User: A glutamate near the target's C-terminus is hydrogen-bonded by three consecutive residues of my nanobody. The target is a bacterial uroporphyrinogen-III C-methyltransferase.

Target: MSEIKLVRIYDHEQPEGYRILVDRMWPRGMSKIKADLGEWDKQIGPTNELRKWFNHEDEKFPKFEEKYIKELDDNDFTPEFIKTVREKLQQGDVLFLYGAKNREHNQAVVLKEYVEEKL

Starting nanobody: EVQLLESGGGEVQPGGSLRLSCAASGFSFGFLKRSWYRQAPGKQREWVSTITLLGKTFYAESVKGRFTISRDNAKNTLYLQMSSLRAEDTAVYYCARPQGSRRLITDENYVDVWGQGTLVTVKP

Co-folded model of the target and the binder:
Amino acid sequence: MSEIKLVRIYDHEQPEGYRILVDRMWPRGMSKIKADLGEWDKQIGPTNELRKWFNHEDEKFPKFEEKYIKELDDNDFTPEFIKTVREKLQQGDVLFLYGAKNREHNQAVVLKEYVEEKL
Amino acid sequence: EVQLLESGGGEVQPGGSLRLSCAASGFSFGFLKRSWYRQAPGKQREWVSTITLLGKTFYAESVKGRFTISRDNAKNTLYLQMSSLRAEDTAVYYCARPQGSRRLITDENYVDVWGQGTLVTVKP
Repeated sequence: MSEIKLVRIYDHEQPEGYRILVDRMWPRGMSKIKADLGEWDKQIGPTNELRKWFNHEDEKFPKFEEKYIKELDDNDFTPEFIKTVREKLQQGDVLFLYGAKNREHNQAVVLKEYVEEKL
Repeated sequence: EVQLLESGGGEVQPGGSLRLSCAASGFSFGFLKRSWYRQAPGKQREWVSTITLLGKTFYAESVKGRFTISRDNAKNTLYLQMSSLRAEDTAVYYCARPQGSRRLITDENYVDVWGQGTLVTVKP
């Protein structure tokens, strides 16, 4: 069964799949050739305001989840993003690429579950 | 390190009630999907209930109407309220962190973190 997988873009070894970067900002030090993206859907990422507020502070993660879910609900791009993921999953795994160091407390974790619940 | 620890098990008479708790450390439960499983003596582990990111709840047919799953993000705790308990509910109960929603909600092979378990005994 095809799956959505979370992949840190800086990992040396990465699984195969359709590569979607879900950060709003381009990852520092990453070339487009090395990234090898299928697409960069920056509009699905948290707003700059929310990202700056969170500032990778783990204790804020429960509130970050709440705020980011609200942004996704209000985001006109969200239905298009979900449709793309649904279509690509018919062809194989889809990778949500992210740059953050914390693998448990980042926006891609929230986005994956959000999308999966609406597929 | 990510850990789950269940509590609240014990002995109860048929028709009684218990509330199980599962505390998480090393990560936040938040709104992410979480599950309860159970394993009766000599039986395979079976799925009991799941609560999803958006708050939908699902139950095994054998416990539907008697068990309620909930979470309290302020306490970083998952709960299972059990009522109208029966002898067949005797089991070790586990909380679990399943991976992804594309996998079967009831398939234990897609759980990446298990708790130690808490024993519930319903006396005859």

How do they fit together?

Model: Every structure and binding effect discussed here is a computational prediction, not a measurement. Numbering runs sequentially along each chain, without an antibody scheme.

That glutamate is target Glu117, held by Thr52, Leu53 and Leu54 of the binder's CDR2. In CDR1, Phe31 and Leu32 rest on the target's helices, while in CDR3, Arg97 and Arg103 form salt bridges with target Glu104 and Glu3, respectively.

User: Which better describes the p.Ser101Phe candidate: a stronger binder than the start, or a weaker one?

Model: A much stronger one, as predicted, and it becomes the working design. In CDR3, Ser101 only grazes target Glu116, whereas phenylalanine lies against target Met1, Glu116 and Leu119. The ring probably buries nonpolar surface that serine cannot reach, where the target's two ends meet.

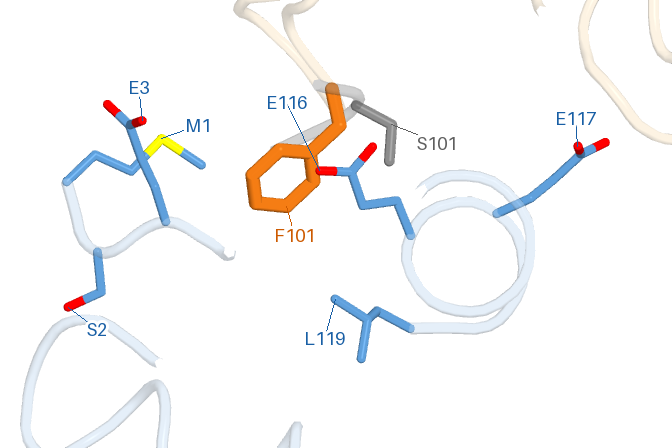
The p.Ser101Phe site, with the old side chain gray, the new one orange, and target residues including Met1, Glu116 and Leu119 blue. These views use one predicted model apiece and draw its polar contacts as dashes; the text counts only contacts that most of the models share.

User: Is p.Arg103Tyr an improvement over the working design?

Model: No, it's a large predicted step backward. In the working design, this CDR3 arginine just brushes target Met1, and the tyrosine candidate has no reliable pose. Losing a positive charge near an acidic target may matter, but so faint a contact explains little.

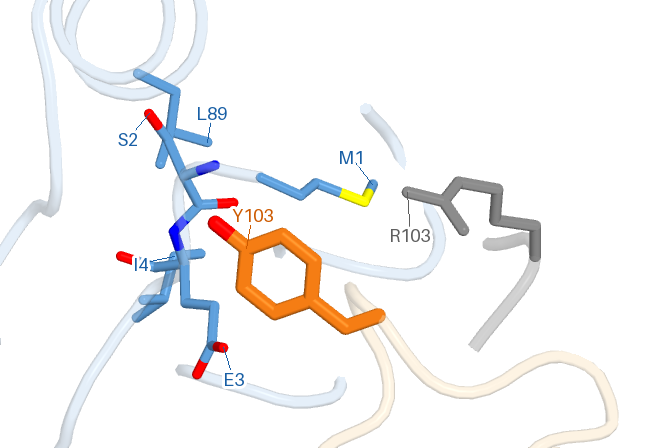
The p.Arg103Tyr candidate laid onto the earlier pose, near target Met1, Glu3 and Leu89.

User: Rate p.Lys56Asn as a modification to binding.

Model: Very harmful, according to the prediction. Lys56 in CDR2 leans on target Glu117, and with asparagine the binder cannot be placed with confidence. A long, positive side chain plausibly suits that glutamate better than a short, neutral amide.

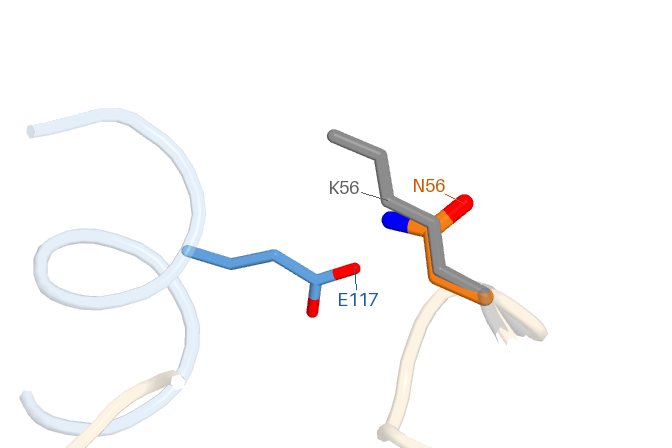
The p.Lys56Asn candidate laid onto the earlier pose, beside target Glu117.

User: Say we engineer p.Phe101Lys into the binder. Gain, loss, or no real change?

Model: A large computed loss. The ring that touches target Met1, Glu116 and Leu119 is gone, and no dependable pose emerges. Lysine could in principle pair with nearby glutamates, but this patch appears to prefer a broad hydrophobic group.

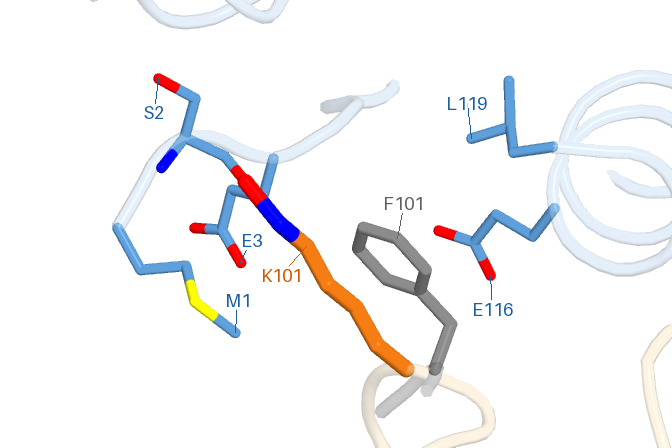
The p.Phe101Lys site with target Met1, Glu3, Glu116 and Leu119.

User: Would p.Phe101His be worth keeping?

Model: No, predicted binding declines with it. Histidine stays against target Met1, adds Glu3 and hydrogen-bonds to the Ser2 backbone, but gives up Glu116 and Leu119. The smaller, more polar ring seems only a partial replacement, so binder Phe101 stays.

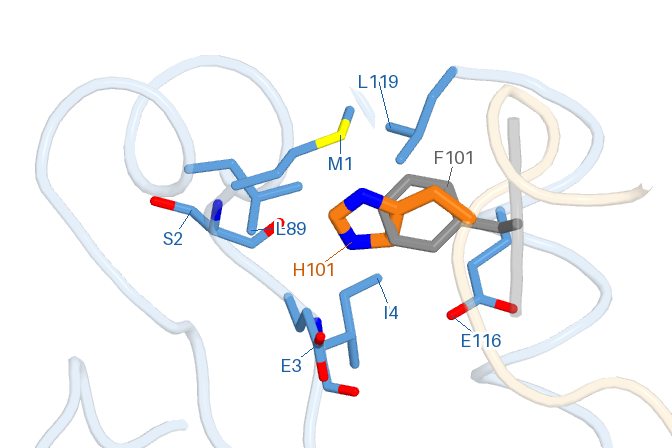
The p.Phe101His site with target Met1, Ser2, Glu3, Glu116 and Leu119.

User: Does p.Thr52Ser make a stronger binder or a weaker one?

Model: A far weaker one in the prediction. Binder Thr52 hydrogen-bonds to target Glu117, and the serine candidate lacks a trustworthy pose. Since serine keeps the hydroxyl, threonine's methyl group may be what orients that bond or supports CDR2.

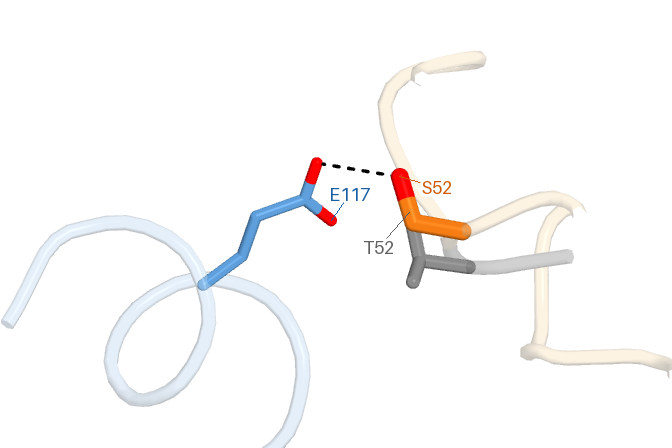
The p.Thr52Ser substitution beside target Glu117.

User: Does p.Phe31Leu improve on the working design?

Model: Yes, it's a predicted improvement, and it is carried forward with Phe101. Both versions of this CDR1 residue lie against target Glu65 and Glu66 and bond to Glu65 through their backbone. Elsewhere, binder Phe101 loses touch with target Met1. Leucine may fit the helix more comfortably, but the contacts don't explain the gain.

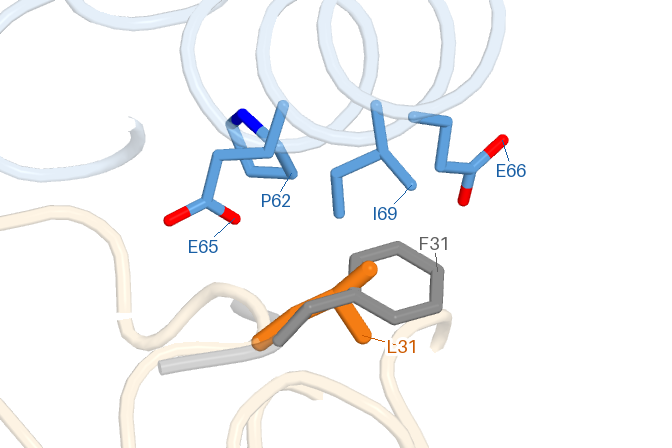
The p.Phe31Leu site with target Pro62, Glu65, Glu66 and Ile69.

User: How would you rate p.Leu32Arg?

Model: Harmful to modelled binding, most likely. Leu32 in CDR1 sits against target Val109 and Glu113. Arginine keeps both and reaches target Glu104, forming a salt bridge and a hydrogen bond to its backbone, while binder Leu54 loses target Ile69. The cost of putting a charge beside valine may outweigh the new bonds.

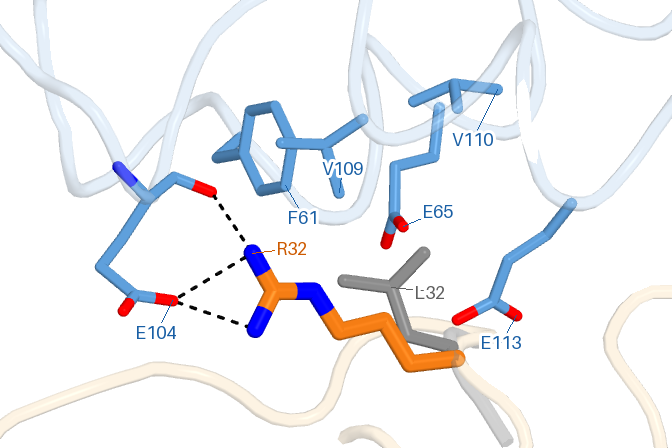
The p.Leu32Arg site with target Glu104, Val109 and Glu113.

User: Say we combine p.Thr52Ser and p.Leu104Phe. Gain, loss, or no real change?

Model: A large predicted loss. Binder Thr52 bonds to target Glu117, and binder Leu104 in CDR3 touches target Met1; with both replaced, the pose is uncertain. The serine is already damaging alone in an earlier candidate, so this says little about the phenylalanine.

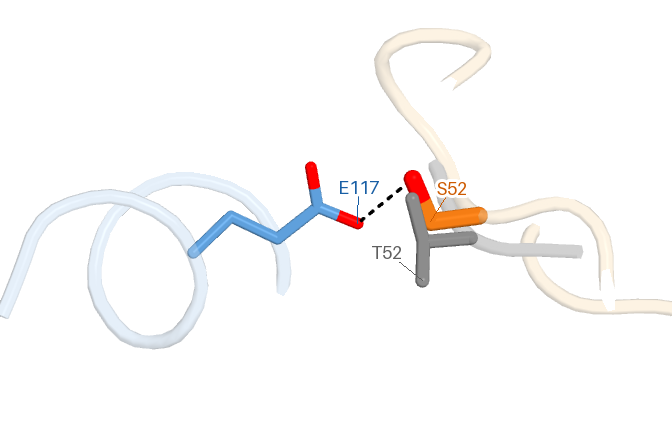
The p.Thr52Ser substitution of this pair, beside target Glu117.

User: Would p.Phe29Gly together with p.Arg102Leu be worth keeping?

Model: Yes, computed binding improves greatly, and both join the working design. Phe29 in CDR1 has no steady target contact, while glycine lightly touches target Phe61 and Glu65. In CDR3, Arg102 rests on target Leu119 and bonds to its backbone; leucine lies against target Glu117 instead.

Nearby, binder Phe27 gains target His105, the backbone of binder Gly30 bonds to target Glu65, and framework Asn73 bonds to the backbone of target Pro62, which binder Ser28 leaves. Glycine may let CDR1 resettle, but neither substitution can be credited alone.

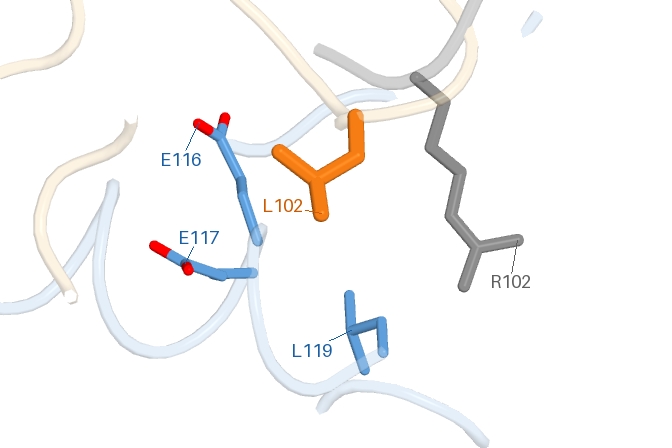
The p.Arg102Leu site with target Glu116, Glu117 and Leu119.

User: Is a candidate with p.Ser28Asp and p.Phe101Asn stronger or weaker?

Model: Much weaker, by prediction. Ser28 in CDR1 skims target His105, whereas aspartate puts a negative charge near target Glu104. Binder Phe101 now covers target Glu3, Leu89, Glu116 and Leu119, of which asparagine keeps only Glu116. Binder Gln99 and Leu104 also lose contacts, though Phe27 and Asn73 gain some. Repulsion and lost hydrophobic burial could both contribute.

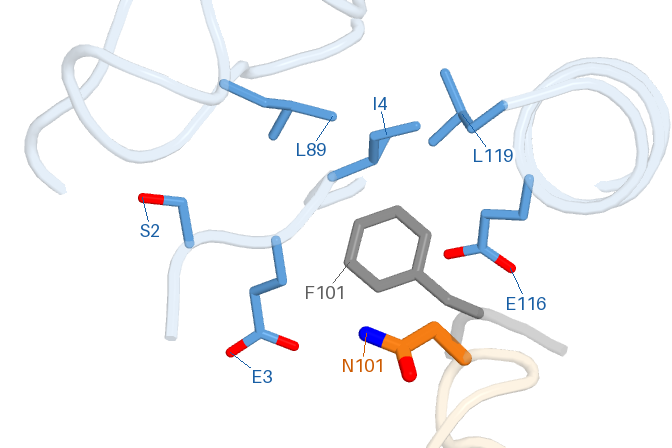
The p.Phe101Asn site with target Glu3, Leu89, Glu116 and Leu119.

User: Is p.Ser28Tyr with p.Pro98Lys an improvement?

Model: No, it's predicted to be on par, so the working design stands. Unlike serine, tyrosine spreads across target Asp58, Glu59, Phe61, Pro62 and His105, and its backbone bonds to His105. In CDR3, lysine only grazes target Glu113, as proline does. Meanwhile, binder Phe27 loses target His105, and binder Lys33 loses its salt bridges to target Glu113 and Glu116. The gains and losses may cancel.

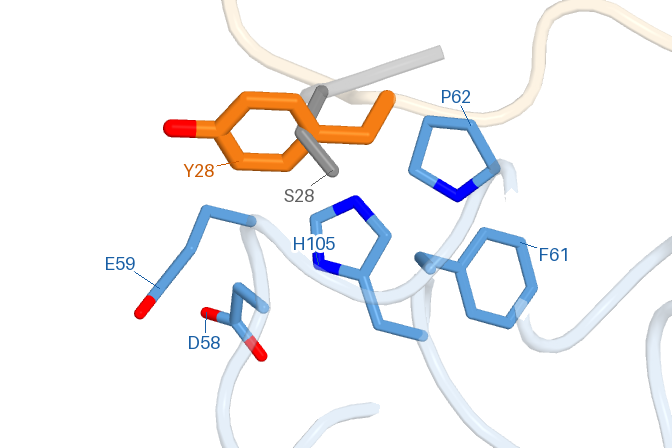
The p.Ser28Tyr site with target Asp58, Glu59, Phe61, Pro62 and His105.

User: Rate p.Pro98Ser for binding.

Model: Most likely very harmful, going by the prediction. Either residue hardly reaches target Glu113, yet with serine, binder Lys33 loses its salt bridge to target Glu116 and binder Asn73 parts from target Pro62. Proline's rigid ring may hold CDR3 in a shape that supports contacts elsewhere.

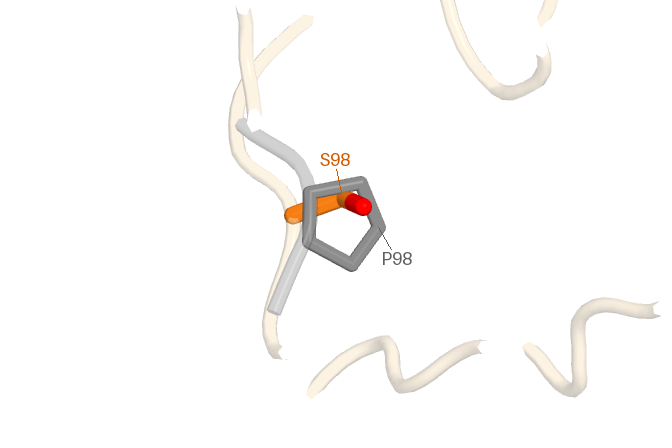
The p.Pro98Ser site, with no target residue close enough to be drawn.

User: Say we introduce p.Leu54Phe. Gain, loss, or no real change?

Model: A large modelled loss. Leu54 in CDR2 nestles against target Tyr114 and Glu117, with its backbone bonded to the latter. Phenylalanine keeps all this and adds target Lys118, but binder Phe27 loses target His105. The bulkier ring might shift the binder; the local contacts don't account for the drop.

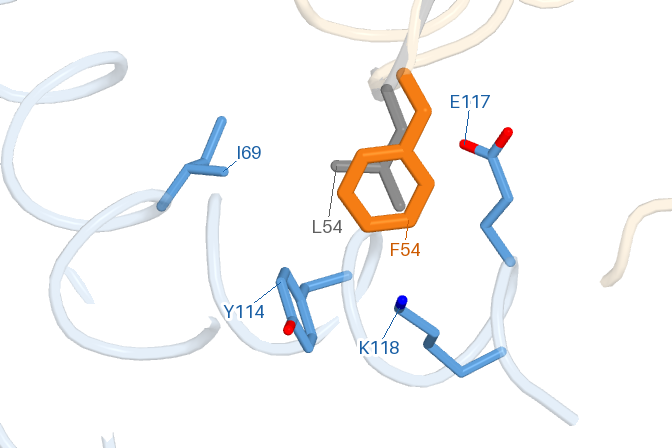
The p.Leu54Phe site with target Ile69, Tyr114, Glu117 and Lys118.

User: If p.Gly30Lys and p.Leu54Tyr were adopted, would they be worth keeping?

Model: No, expected binding declines sharply. Binder Gly30 bonds through its backbone to target Glu65, and binder Leu54 meets target Tyr114 and Glu117, but the candidate has no convincing pose. Lysine may strain CDR1, and tyrosine may crowd the helix as phenylalanine might. Their effects can't be separated.

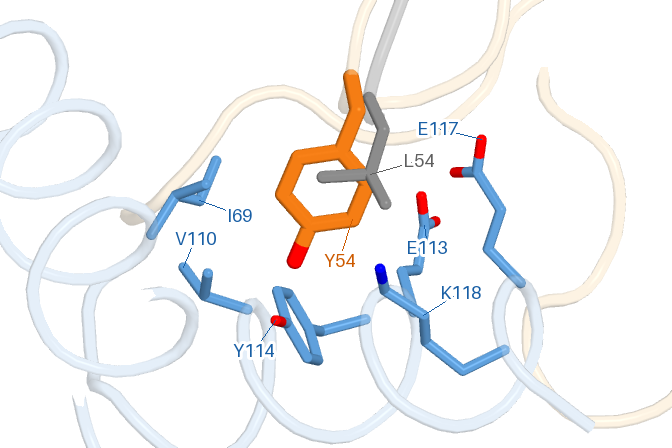
The p.Leu54Tyr substitution laid onto the earlier pose, near target Ile69, Tyr114, Glu117 and Lys118.

User: Which design is best overall?

Model: The one carrying p.Phe29Gly, p.Phe31Leu, p.Ser101Phe and p.Arg102Leu, which is predicted to bind far better than the start.

Final nanobody: EVQLLESGGGEVQPGGSLRLSCAASGFSGGLLKRSWYRQAPGKQREWVSTITLLGKTFYAESVKGRFTISRDNAKNTLYLQMSSLRAEDTAVYYCARPQGFLRLITDENYVDVWGQGTLVTVKP

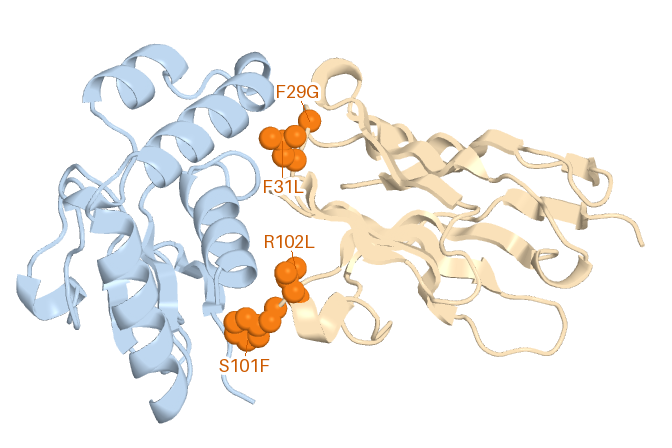
The whole final complex, with the target pale blue, the binder pale orange, and side chains that differ from the start as orange spheres.

User: What does this target want from a binder?

Model: The predictions favor a close hold on target Glu117, with binder Thr52 and the backbones of Leu53 and Leu54 supplying hydrogen bonds and Lys56 retained nearby. They also favor phenylalanine at binder position 101, against target Leu89, Glu116 and Leu119, and leucines at binder positions 31 and 32 along the helices. Binder Gly29 and Leu102 are favored as a pair, and Pro98 seems to help through loop shape. Binder Lys33 supplies salt bridges to target Glu113 and Glu116, and binder Arg97 to target Glu104.

In the binder, the predictions argue against polar or charged residues at 101, aromatic rings at 54, serine at 52 or 98, asparagine at 56, tyrosine at 103 and arginine at 32. Acidic as this site is, they favor well-fitted hydrophobic side chains at 32 and 101 over added positive charge.